Client: The target is the Brassica serine/threonine-protein kinase BSK, possibly a single domain of it: MNLCRRKNKSTDSFEEWMEEVKDIQEVRKHGDQAFLEQDFETAIHCYSQFIDSRRTVYPSVYARRSLCYLFCNQPDRALYDGMIAQEVFPDWPTAFYLQSVALYIQIKYDHLILLIL

The starting binder is an antibody Fv: VH: DVQLQESGPSLVKPSQTLSLTCSVTGDSIGRRIWSWIRKFPGNRLEYMGYVSLASYTNYNPSLKSRISITRDTSKNQYYLDLNSVTTEDTATYYCANLFASYWGQGTLVTVSA VL: DIVLTQSPATLSVTPGNSVSLSCRASQSVGRLLHWYQQKSHESPRLLIKYASQRVSGIPSRFRGRGRGTRFRLSINSVETEDFGMYFCQQFYEFPLTFGGGTKLEIK

Where is the site?

Consultant: It is a mostly helical surface. The heavy chain meets target residues Y80, M83, I84, E87, L103 and Q106, while the light chain extends to the loop holding R54, R55 and V57. H: and L: mark the antibody chains, unprefixed residues are the target's, and numbering is sequential along each chain. All structures and binding changes here are computed predictions, not measurements.

Client: H:Y50 rests against M83, and L:L96 grazes Y80. Is the H:Y50G/L:L96N variant a better binder than the start?

Consultant: No, it is predicted to be poorer, and it cannot be placed reliably on the target. Losing the ring against M83 may matter, but the two substitutions cannot be separated.

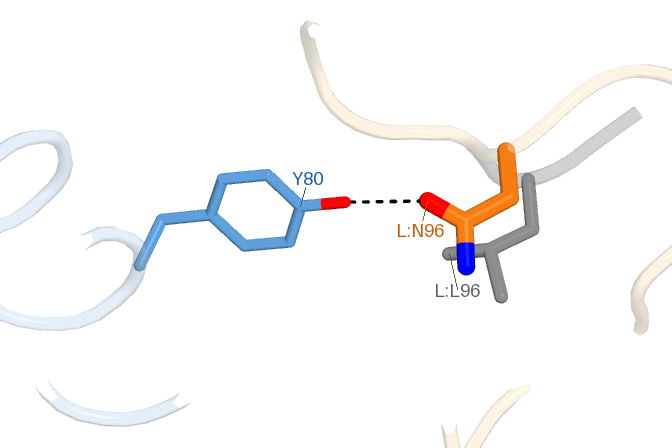
L:L96N beside target Y80, with the old side chain gray, the new one orange and target residues blue. These views use one predicted model apiece and draw its polar contacts as dashes; some don't hold up in repeat predictions, and the text doesn't count them.

Client: L:Y50 contacts V57, E87 and V88 and hydrogen-bonds to the E87 backbone. Does L:Y50L weaken binding?

Consultant: Yes, predicted binding is weaker, with no dependable binding geometry. Leucine lacks both the broad ring and the hydroxyl, so hydrophobicity alone is probably insufficient here.

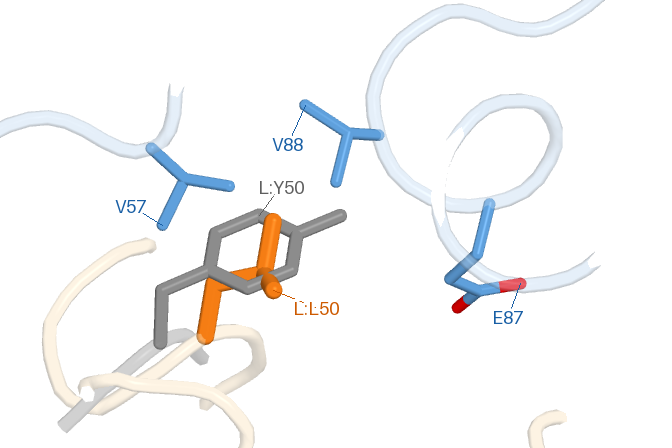
L:Y50L with target V57, E87 and V88.

Client: H:S52 only brushes M83 and L103, while H:L53 leans on L103. Is H:S52I/H:L53I an upgrade?

Consultant: Yes, a predicted upgrade, and it becomes the baseline. H:I52 nestles against L79, M83 and L103, and H:I53 reaches F96, Q99, S100 and L103. Fuller coverage of this largely hydrophobic patch probably outweighs the packing lost between H:F99 and M83 and between L:L32 and I84. The credit belongs to the pair.

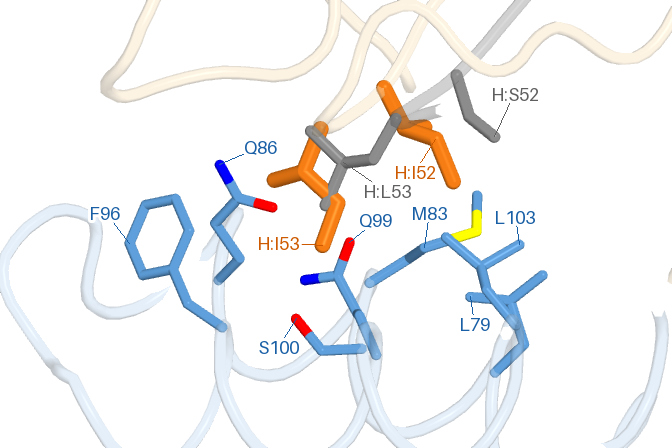
H:S52I/H:L53I among target L79, M83, F96, Q99, S100 and L103.

Client: L:Y92 skims Y80. Does L:Y92R bind better than the baseline?

Consultant: No, they are predicted to be on par, so tyrosine stays. Arginine also just skims Y80, suggesting that neither side chain contributes much.

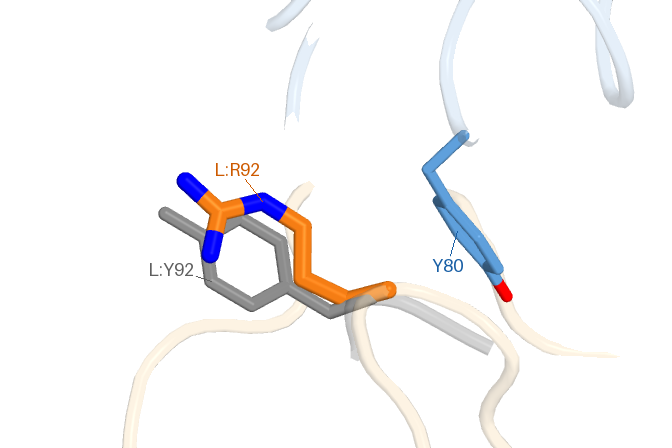
L:Y92R beside target Y80.

Client: L:L32 now makes only light contact with Y62. Does L:L32G make a weaker binder?

Consultant: Yes, it is expected to be weaker. Glycine keeps no stable contact, H:F99 loses its packing against Y80, and L:Q53 loses its hydrogen bond to the R55 backbone. A bulky side chain here may support neighbouring contacts.

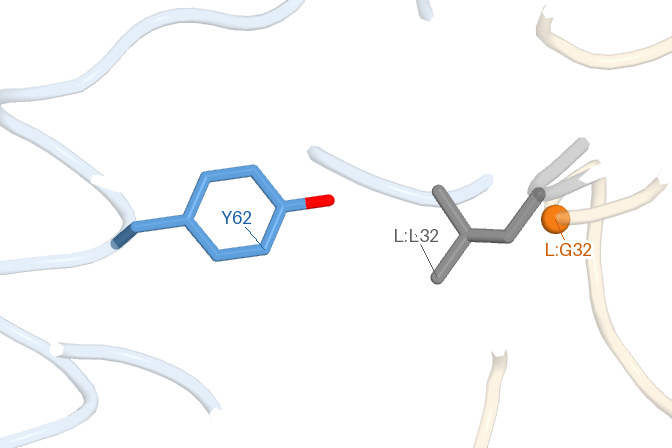
L:L32G beside target Y62.

Client: H:R32 lies at the fringe of Q86, E87 and P90. Is H:R32D an upgrade?

Consultant: No, a large predicted downgrade, leaving no reliable placement. Swapping positive charge for negative near E87 plausibly causes repulsion, which needs no tight contact.

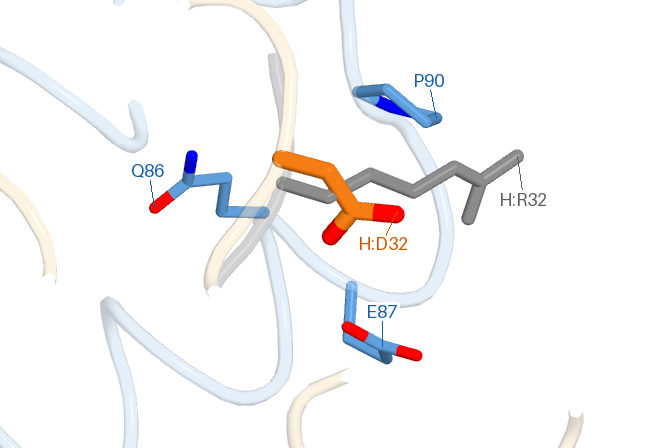
H:R32D laid onto the baseline pose, with target Q86, E87 and P90.

Client: H:I53 sits against F96, Q99, S100 and L103. Is the H:I53P variant the better binder?

Consultant: No, it is modelled as poorer. Proline holds none of those contacts steadily. Its ring folds back onto the backbone, probably shortening its reach and constraining the loop.

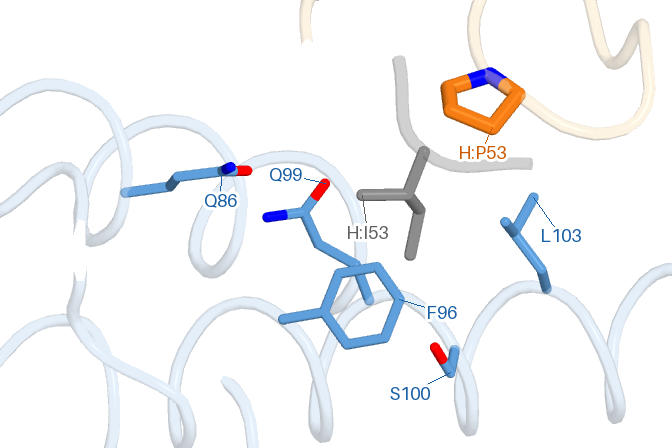
H:I53P with target Q86, F96, Q99, S100 and L103.

Client: L:S52 hydrogen-bonds to R55. Does L:S52H weaken binding?

Consultant: No, predicted binding is about unchanged, and serine stays. Histidine lies against R55 instead, and H:R31 gains contact with D91, but L:Q53 loses its bond to the R55 backbone. The gains and losses may cancel.

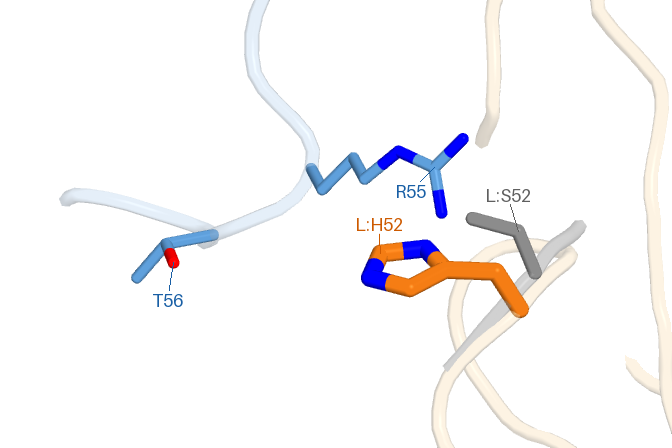
L:S52H with target R55 and T56.

Client: Given that bond from L:Q53 to the R55 backbone, is L:Q53T an upgrade?

Consultant: No, more of a predicted sidegrade, so glutamine remains. The shorter threonine scarcely reaches R55, which suggests the bond is dispensable.

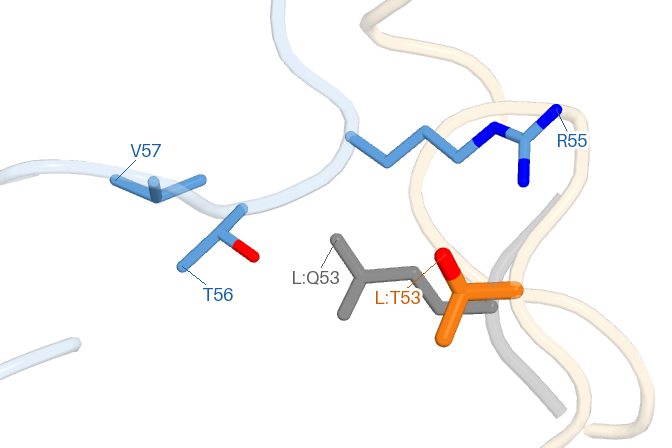
L:Q53T with target R55, T56 and V57.

Client: H:S101 grazes E87. Does H:S101V bind better than the baseline?

Consultant: No, computed binding is comparable, and the baseline stands. Valine has no persistent target contact, so this position seems peripheral.

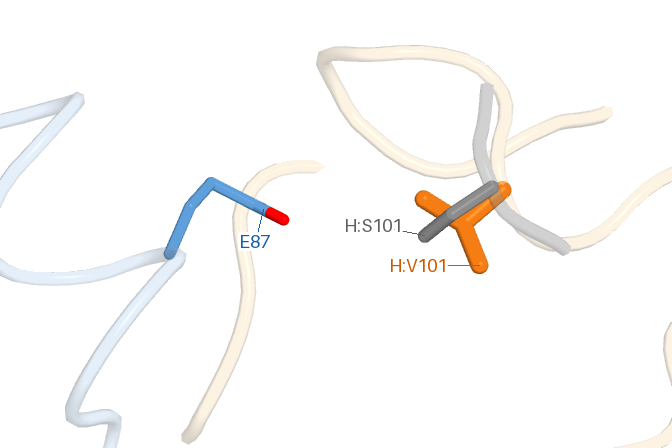
H:S101V beside target E87.

Client: H:I53 covers the patch around F96 and L103, and L:Y50 now rests on V57. Does H:I53P/L:Y50Q make the binder weaker?

Consultant: Yes, far weaker in the prediction, with no trustworthy arrangement of the complex. Proline alone costs less, so losing the tyrosine probably adds damage, consistent with L:Y50L.

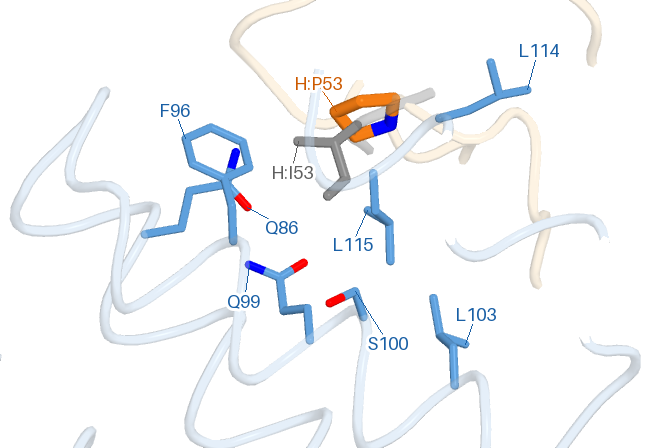
H:I53P with target residues including F96, Q99, S100, L103, L114 and L115.

Client: Back to L:L32, which brushes Y62. Is L:L32F an upgrade?

Consultant: No, a modelled sidegrade, and leucine stays. Phenylalanine presses against I51 and Y62 without evident benefit. Taken with the glycine variant, this suggests leucine already supplies enough bulk.

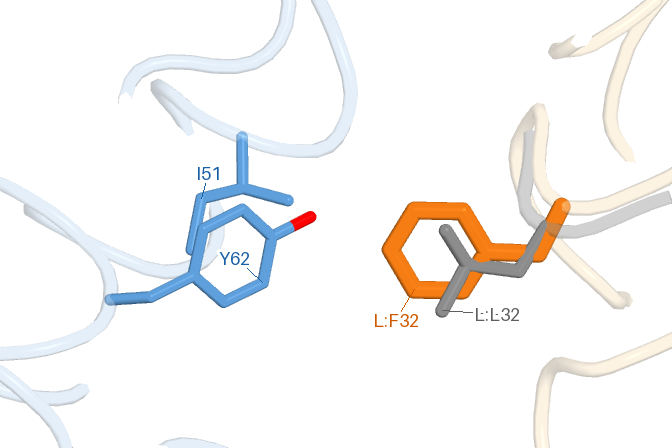
L:L32F with target I51 and Y62.

Client: L:F94 has no lasting contact with the target. Is the L:F94P variant a better binder?

Consultant: Yes, it is predicted to be better and becomes the baseline. Proline settles against Y80. Its ring often pairs well with aromatic side chains, and it may also steady the loop.

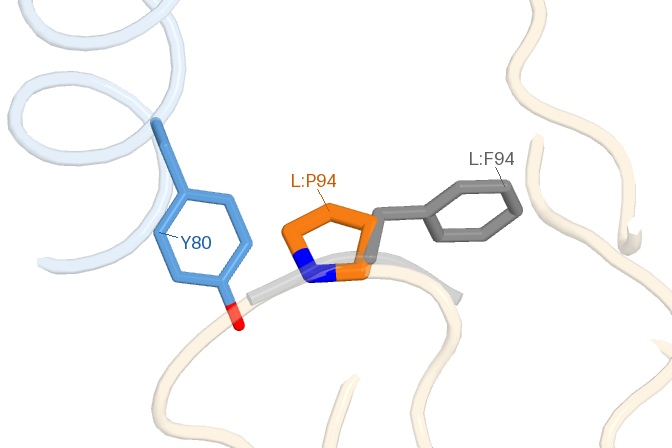
L:F94P beside target Y80.

Client: L:F91 hydrogen-bonds to Y80 through its own backbone. Does L:F91G weaken binding?

Consultant: No, predicted binding is stronger, so this substitution is carried forward. The backbone bond survives, while L:S52 loses its bond to R55. These contacts do not explain the gain, though glycine might relieve crowding.

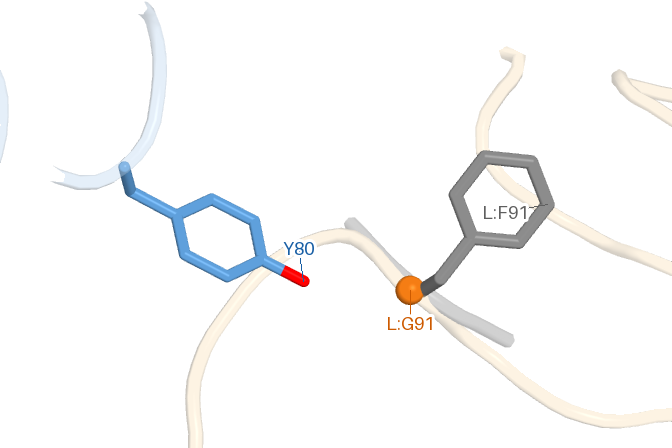
L:F91G beside target Y80.

Client: H:I53 still meets F96, Q99, S100 and L103. L:R31 lies along D52, R54 and R55, hydrogen-bonding to the R54 backbone. Is H:I53L/L:R31S an upgrade?

Consultant: No, a steep predicted downgrade. Leucine keeps only F96 and L103, serine merely grazes D52, and H:Y56 loses contact with I107. Thinner contact in both regions probably hurts, but neither substitution can be blamed alone.

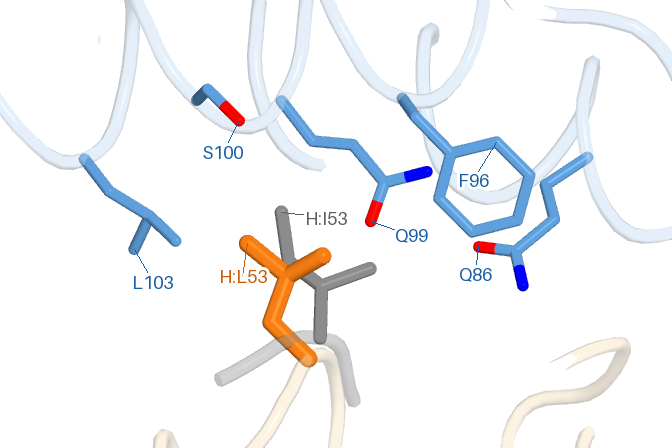
H:I53L with target Q86, F96, Q99, S100 and L103.

Client: H:I33 sits against M83 and Q86. Does H:I33L bind better than the baseline?

Consultant: No, it is expected to bind far more poorly. Leucine touches the same residues, but H:I52 loses L103, and H:Y56 trades I107 for contact with L79 and a hydrogen bond to Q106. Moving the side chain's branch point may shift how the neighbouring loop fits.

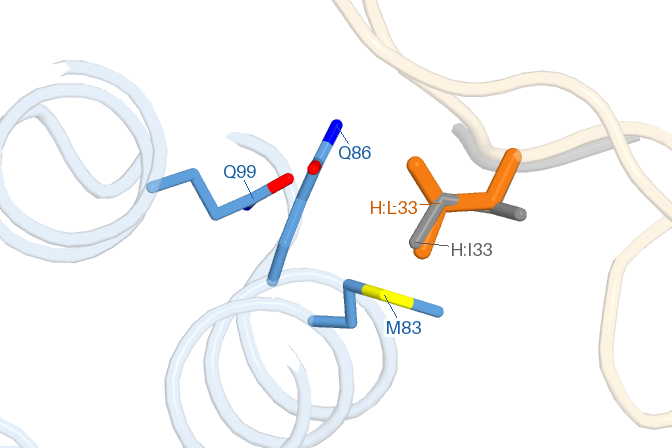
H:I33L with target M83, Q86 and Q99.

Client: Which design is best overall?

Consultant: The one carrying H:S52I/H:L53I/L:F91G/L:F94P, with a confidently modelled interface and far better predicted binding than the start: VH: DVQLQESGPSLVKPSQTLSLTCSVTGDSIGRRIWSWIRKFPGNRLEYMGYVIIASYTNYNPSLKSRISITRDTSKNQYYLDLNSVTTEDTATYYCANLFASYWGQGTLVTVSA VL: DIVLTQSPATLSVTPGNSVSLSCRASQSVGRLLHWYQQKSHESPRLLIKYASQRVSGIPSRFRGRGRGTRFRLSINSVETEDFGMYFCQQGYEPPLTFGGGTKLEIK

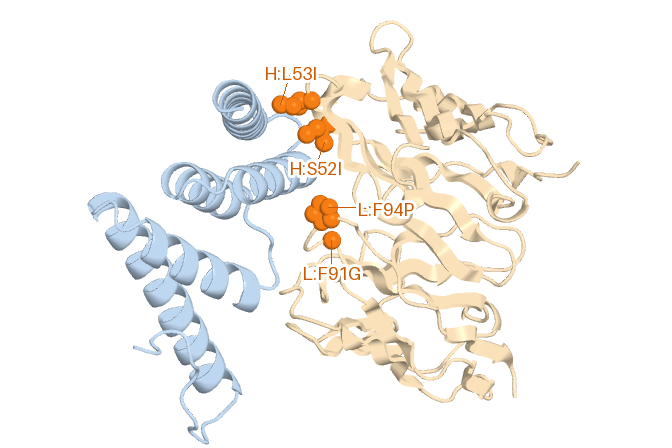
The final complex, with the target pale blue, the binder pale orange and side chains that differ from the start as orange spheres.

Client: What does this target want from a binder?

Consultant: The predictions favor closely fitted hydrophobic side chains over L79, M83, F96 and L103: isoleucines at H:33, H:52 and H:53, accompanied by H:Y50 and H:Y56. Nearby, H:L98 and H:F99 cover M83, I84 and E87, H:N97 hydrogen-bonds to E87, and H:R31 forms a salt bridge with D91, though no variant tests those four.

Around Y80, they favor glycine at L:91 and proline at L:94. They also support keeping tyrosine at L:50, a bulky hydrophobic residue at L:32 and, less certainly, arginine at L:31. L:52, L:53, L:92 and H:101 each tolerate the substitution tried.

They argue against aspartate at H:32, proline at H:53, glycine at L:32 and even the conservative-looking leucine at H:33.